Student: The target is a Rap1a immunity protein domain-containing protein from Mesorhizobium, possibly just one domain of it: MKSFLISLLISTSFATGVHADTDMGRIKFTVAMLADVPILGDTCSVPAEKKAAASAMLYGIIEVHPDFAYIIDEVQAERLARPLTQKQETTYCPVLIRFLDSVLH

The starting binder is a nanobody, numbered sequentially along its chain: QVQLVESGGGLVQAGGTLKLSCAASGSTSFIFAMAWYRQAPGKQRELVASIFILLPTYYADSVKGRFTISKDNAENTLYLRMNSLKPEDTAVYYCKAVQFEGSRTKSYWGQGTQVTVSS

Computed backbone of the complex, before any changes:
């Protein structure tokens, strides 16, 4: 069972108004998770090829949905303003990696 | 490069049905997303529906339940089936494709096809 802290970290999207319970919300949630990769990719030991694929996917979604670009700015600003603690990173990084595996193959 | 050619537009009465096609040709490997947009006279172009590899389809609220996006991968053709058409659906409909080129993306537009819905 995921910890409550993992749920809160994934739910960073609630600060941006993103909800994963609709098709639009799932696309927005994907944008939010991919936006974490430039900030947390090295911290979470995401391989360089997955970082590149995540970037391509992120901006591919924005090509279709340019009105979602604000999500990138908000997520990145939030992570920079309130960096994860080392304990939070240990909990969050497996979640990020598993998410990337699910959407990137 | 990718070339997109839309077809299937025309004049239809309100309540009618049309099926739009967008044939993709050229170097069509690694197309990540395809989408339909529309632009009514004097309006900004708007996203109608999109289809992705490994993400959910999207529909604008104004077309949900009436329009269906689909793709035939064997023919590299995107479709938009439009049911219960209304005069406010009158627009030029454009196809867009987003392709991965290494770690970069590249996008392409079709020329558009006119849909006119009379009341």
């Amino acid at each position: 069972m995921k910890s409550f802290l993992i749920s809160l970290l994934i739910s960073t999207s609630f600060a941006t108004g993103v909800h994963a319970d609709t098709d639009m919300g799932r696309i927005k949630f994907t944008v939010a998770m991919l936006a974490d990769v430039p900030i947390l990719g090295d911290t979470c030991s995401v391989p360089a090829e997955k970082k590149a694929a995540a970037s391509a996917m992120l901006y591919g979604i924005i090509e279709v949905h340019p009105d979602f670009a604000y999500i990138i700015d908000e997520v990145q600003a939030e992570r920079l303003a309130r960096p994860l603690t080392q304990k939070q990173e240990t909990t969050y990084c497996p979640v990020l990696i598993r998410f990337l595996d699910s959407v990137l193959h | 490069q990718v070339q997109l050619v839309e077809s299937g537009g025309g004049l239809v009465q309100a309540g009618g049905t049309l099926k739009l096609s967008c044939a993709a040709s050229g170097s069509t490997s690694f197309i990540f997303a395809m989408a339909w947009y529309r632009q009514a006279p004097g309006k900004q172009r708007e996203l109608v529906a999109s289809i992705f590899i490994l993400l959910p389809t999207y529909y604008a609220d104004s077309v949900k339940g009436r329009f269906t996006i689909s793709k035939d991968n064997a023919e590299n053709t995107l479709y938009l089936r439009m049911n219960s058409l209304k005069p406010e659906d009158t627009a030029v409909y454009y196809c867009k494709a987003v392709q991965f080129e290494g770690s970069r993306t590249k996008s392409y537009w079709g020329q558009g096809t006119q849909v006119t819905v009379s009341s």

What is the site like?

Tutor: It is mostly helical. The target offers nonpolar side chains such as I27, M57, I61 and V64, along with charged D23, R26 and E63 and the loop residue H65. All structures and outcomes here are computed, with no experiment behind them. Each candidate is compared with the reference, the best design so far.

Student: Take S50V+L55Y+T105I. In CDR2, S50 grazes target V64 and H65, and L55 rests on target T30, M57 and I61. In CDR3, T105 meets target A56.

Tutor: It ranks far worse, with no reliable pose from which to read contacts. Tyrosine may be too bulky for leucine's place, but two hydroxyls also disappear, so the cause is uncertain.

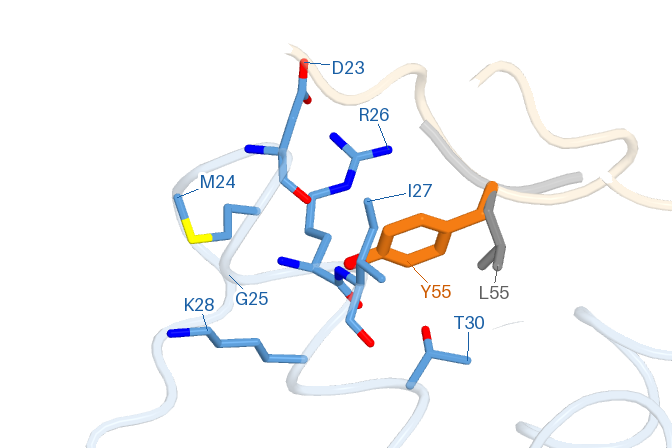
L55Y is overlaid on the reference pose near target R26, I27 and T30, with the old side chain gray, the new one orange and the target blue. In every panel, a dashed line is a polar contact in that particular model; the text counts only contacts that most of the models share.

Student: What about F52D+L54R+P56N, all in CDR2? F52 lies against target I61, V64 and H65, L54 against target H105, and P56 against target D23 and R26.

Tutor: The modelled interface deteriorates sharply, and no dependable pose emerges. Two hydrophobic residues become charged, and burying aspartate against isoleucine and valine would probably be costly.

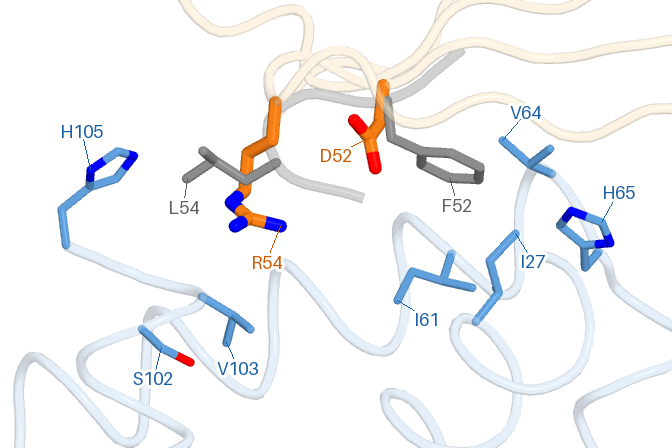
F52D and L54R are overlaid on the reference pose near target I61, V64, H65 and H105.

Student: And L55G+P56N+S103Y? Besides those CDR2 positions, it changes CDR3's S103, which brushes target A52 and A56.

Tutor: It is predicted to bind far worse, and its placement is uncertain. Glycine removes the leucine's packing, and losing proline alongside it may loosen the loop.

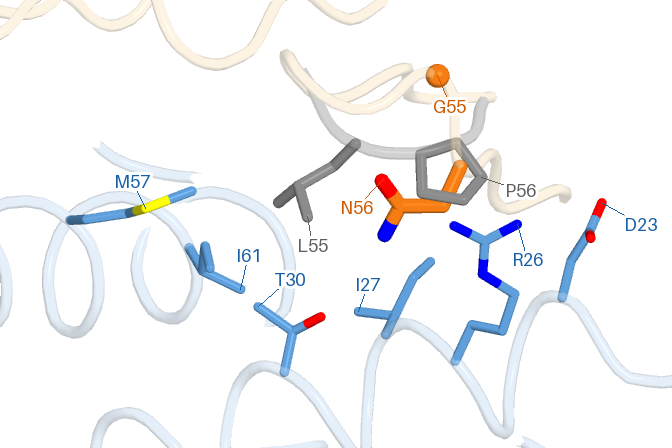
L55G and P56N appear with target D23, R26, T30, M57 and I61.

Student: How does L55V+T57Y+T105I fare? The new position is CDR2's T57, in slight contact with target D23.

Tutor: It ranks far worse, without a trustworthy pose. Valine may not reach the surface leucine covers, though T57Y or T105I could equally be responsible.

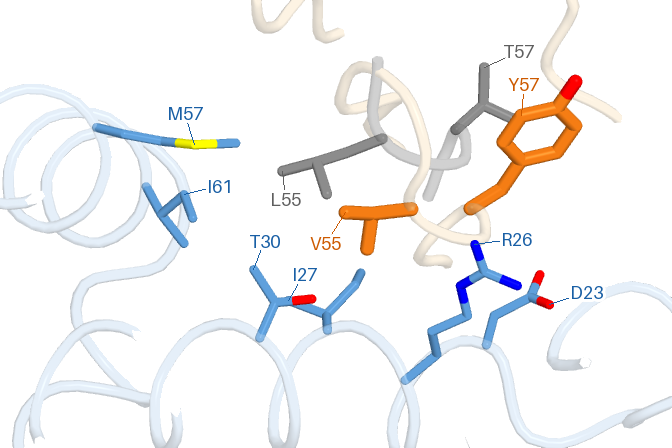
L55V and T57Y are shown near target D23, I27, T30 and I61.

Student: Consider P56L+F100G+S103G. P56 touches target D23 and R26, while CDR3's F100 covers target A56 and M57.

Tutor: The modelled interface deteriorates greatly, leaving no convincing pose. The glycines strip away an aromatic contact and may make CDR3 too flexible. The effect of P56L cannot be separated from theirs.

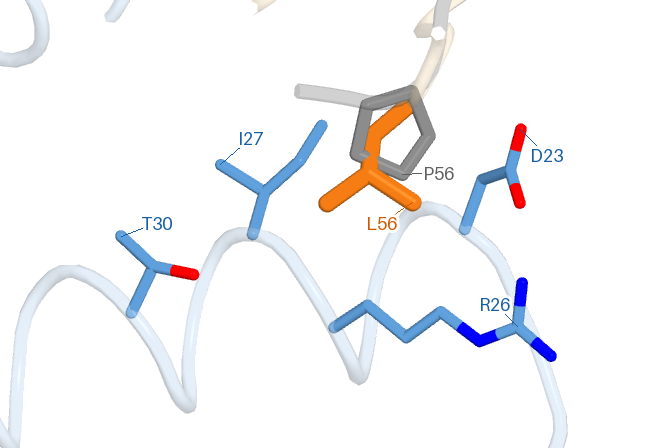
P56L is shown beside target D23, R26, I27 and T30.

Student: What happens with F32N+S50V+S103T? F32, in CDR1, sits on target M57, G60 and I61, and both serines make only light contact.

Tutor: Predicted binding is far worse, with no settled pose. Target G60 has no side chain, leaving a flat patch that suits a ring. Small, polar asparagine probably covers it poorly.

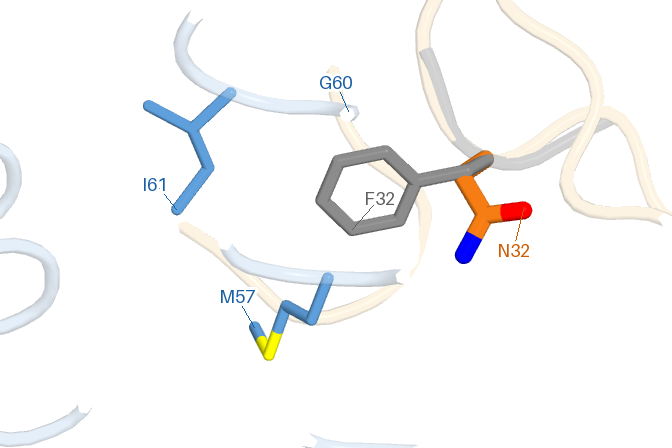
F32N is overlaid on the reference pose by target M57, G60 and I61.

Student: Then S50T+V98P+S107G? In CDR3, V98 leans on target E63, and S107 hydrogen-bonds to it.

Tutor: This candidate ranks far worse and cannot be placed with confidence. Glycine cannot make serine's side-chain bond, and proline may distort the base of CDR3.

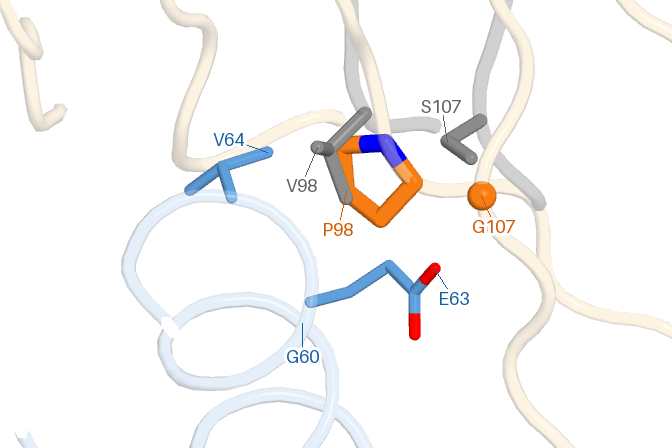
V98P and S107G appear with target G60, E63 and V64.

Student: How about A33L+S103G+S107P? CDR1's A33 only just reaches target V64, and S107 has that bond to target E63.

Tutor: It too is predicted to bind far worse, with no reliable pose. Proline removes the hydroxyl and constrains the backbone, a plausible cause, but the result says little about A33L alone.

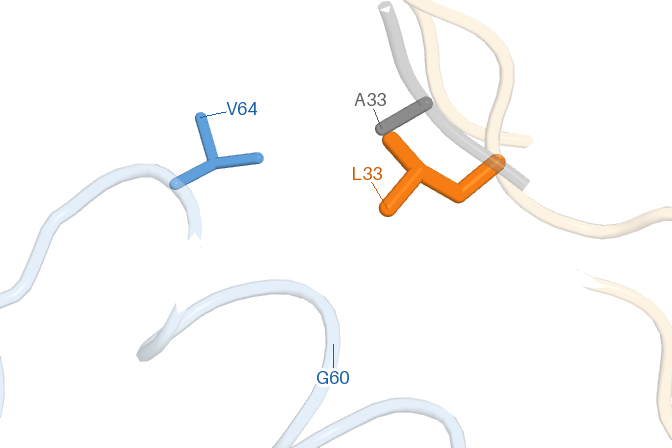
A33L is shown next to target G60 and V64.

Student: And F52M+F100L+T105S? The old residues contact target I61, V64 and H65 from position 52, A56 and M57 from 100, and A56 from 105.

Tutor: The modelled interface improves greatly, and this becomes the reference. M52 keeps target I61 and V64 but leaves H65, L100 moves to target A53, and S105 touches target A56 and hydrogen-bonds to its backbone.

Elsewhere, binder F30 gains target M57 and L104, and binder I53 gains M57. Binder F32 loses target I61, binder L54 loses target H105, and framework Y37 loses its bond to the backbone of target V64. Slimmer side chains may let the loops settle differently, though no single mutation can take the credit.

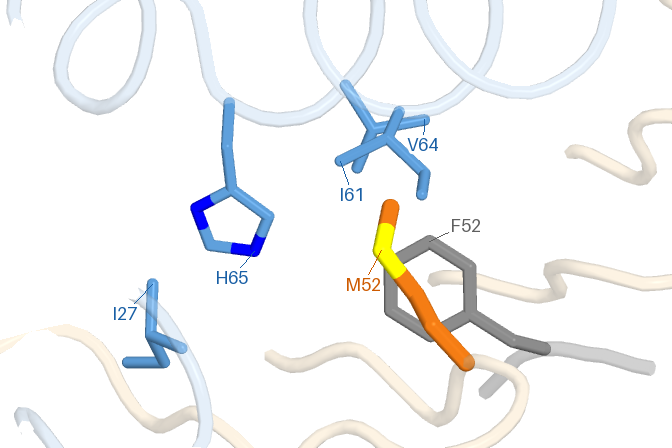
F52M is shown among target I27, I61, V64 and H65.

Student: From that reference, what does L54F+P56S+S105L do? L54 now contacts target F99 and V103, and its backbone bonds to target T30. P56 touches target D23, R26 and I27, and S105 bonds to target A56.

Tutor: It ranks far worse, with no credible pose. Leucine cannot supply the hydroxyl at 105, and phenylalanine may crowd position 54.

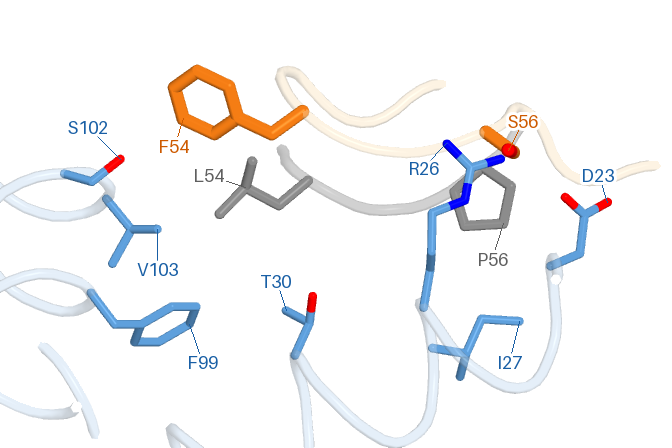
L54F and P56S are overlaid on the reference pose near target R26, I27, T30, F99 and V103.

Student: What of L54M+S103W+S107N? Binder S103 now touches target A52 and bonds to the backbone of target E49, while S107 still bonds to target E63.

Tutor: The modelled interface deteriorates severely, and the pose is unresolved. Tryptophan is much larger than serine, and asparagine places its polar atoms differently, so both bonds may suffer.

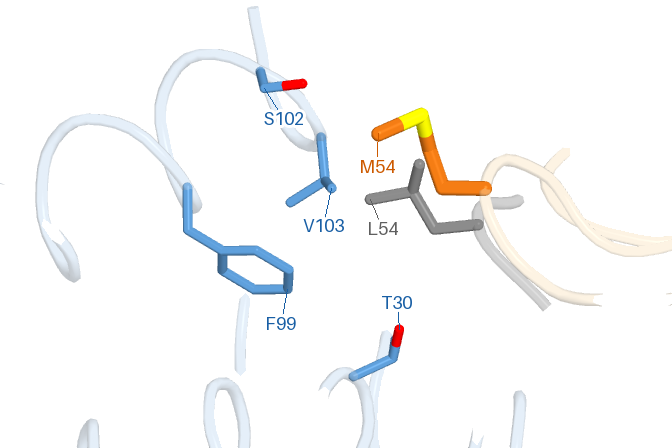
L54M is overlaid on the reference pose beside target T30, F99, S102 and V103.

Student: Take F32L+S103W+S105E. F32 lies on target M57 and G60, and the serines bond to the target backbone at E49 and A56.

Tutor: It is predicted to bind far worse, again without a dependable pose. Glutamate cannot donate serine's hydrogen bond and might be repelled by target E63. Losing the ring at 32 or adding bulk at 103 could also matter.

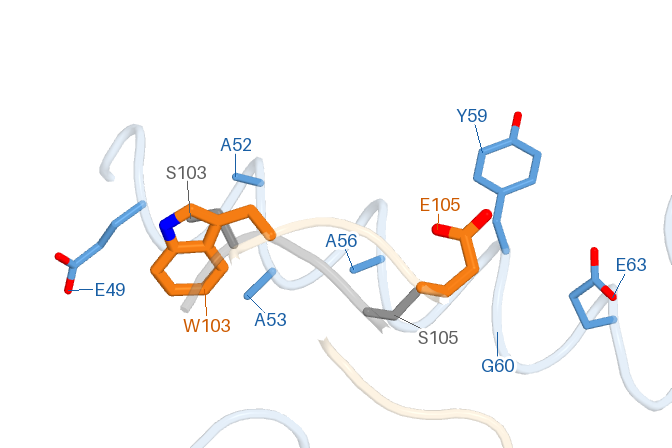
S103W and S105E appear with target E49, A52, A56 and E63.

Student: And F32Y+S50W+L55V? Along with F32, it replaces S50, now hydrogen-bonded to target H65, and L55, which meets target I27, T30 and I61.

Tutor: It ranks far worse and finds no convincing placement. Tryptophan probably overfills the serine's space, and valine again shortens position 55.

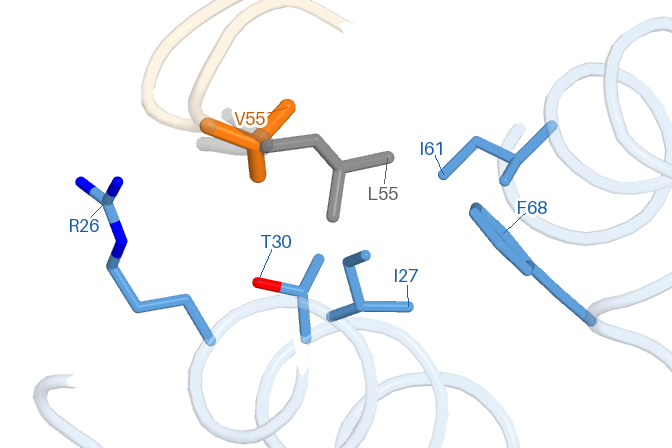
L55V is overlaid on the reference pose near target I27, T30 and I61.

Student: How does F30W+F32W+Y58F compare? In CDR1, F30 contacts target M57, L104 and H105, and F32 target M57 and G60. CDR2's Y58 rests on target H65.

Tutor: The modelled interface deteriorates greatly. W30 keeps only target L104, while W32 adds target I61 and F58 stays on H65. Binder I53 loses target V103, and S105 loses its bond to target A56. The larger rings may nudge the neighboring loops out of place.

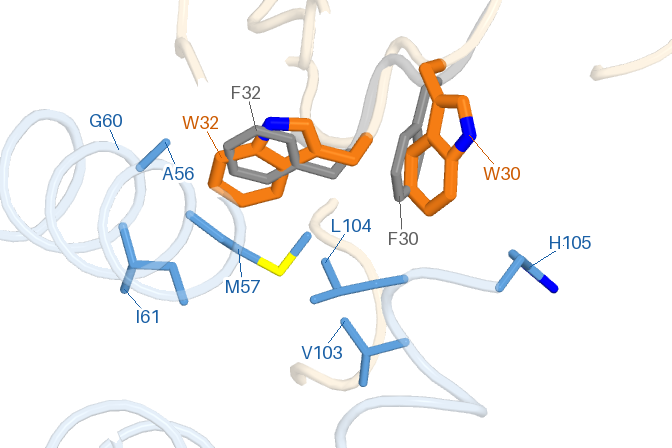
F30W and F32W are shown against target M57, G60, I61, L104 and H105.

Student: What about F30R+F32Y+L100R? It changes the same CDR1 rings, plus L100, which sits on target A53.

Tutor: It ranks far worse. R30 makes no lasting contact, binder I53 loses target M57 and V103, and M52 loses target V64. Yet Y32 bonds to the target backbone at A56, M57 and G60, and R100 forms a salt bridge with target E49. Binder Y37 regains its bond, M52 gains target I27, and L55 gains target M57. The added contacts apparently do not make up for the lost hydrophobic packing.

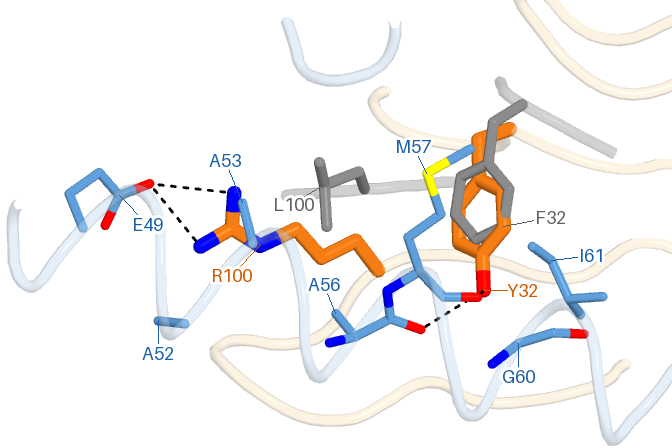
F32Y and L100R appear with target E49, A53, A56, M57 and G60.

Student: And A33L+P56L+K106V? P56 touches target D23, R26 and I27, while neither A33 nor CDR3's K106 has a steady contact.

Tutor: It is predicted to bind better and becomes the reference. L33 reaches target I61 and V64, L56 keeps target R26 and I27 but leaves D23, and V106 makes no persistent contact. Binder M52 trades target I61 and V64 for I27, F32 regains target I61, I53 gains target T30, and framework L47 loses target H65.

L33 plausibly fills the space M52 vacates, though its contribution is not isolated. Both A33L and P56L appear in earlier candidates that rank far worse, so their companion mutations or the changed reference evidently matter.

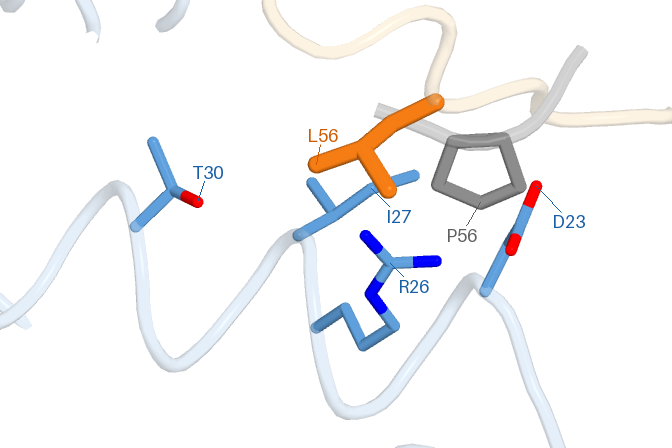
P56L is shown with target D23, R26, I27 and T30.

Student: Which design is best overall?

Tutor: This one, carrying A33L+F52M+P56L+F100L+T105S+K106V. It ranks far better than the start, with a confidently predicted interface: QVQLVESGGGLVQAGGTLKLSCAASGSTSFIFLMAWYRQAPGKQRELVASIMILLLTYYADSVKGRFTISKDNAENTLYLRMNSLKPEDTAVYYCKAVQLEGSRSVSYWGQGTQVTVSS

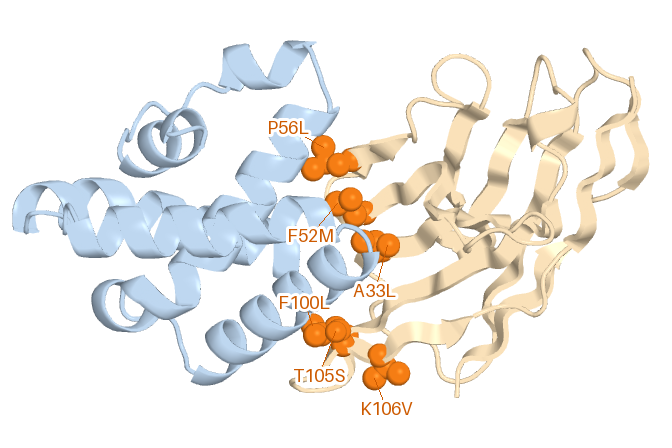
The whole final complex is shown with the target pale blue, the binder pale orange and the side chains that differ from the start as orange spheres.

Student: So what does this target want from a binder?

Tutor: The predictions favor a hydrophobic center. Binder F30, F32 and L33 together cover target M57, G60, I61, V64 and L104. Aliphatic residues at binder 52, 53, 54 and 56 cover target I27, T30 and V103, with leucine at 100 on target A53.

Around that center, they favor mostly small polar partners: binder S50 for target H65, T57 for D23, S105 for the A56 backbone, and S107 with a K96 salt bridge for E63. Binder Y58 adds a ring against target M24 and H65.

They disfavor candidates that put charge on the hydrophobic patch, enlarge the CDR1 rings, or bring glycine or proline into CDR3. Every candidate replacing binder S50, L55, S103 or S107 also ranks far worse, although L55 and S103 are not among the final design's main contacts. Because the mutations always come in groups, these are patterns across candidates, and no single substitution's effect is established.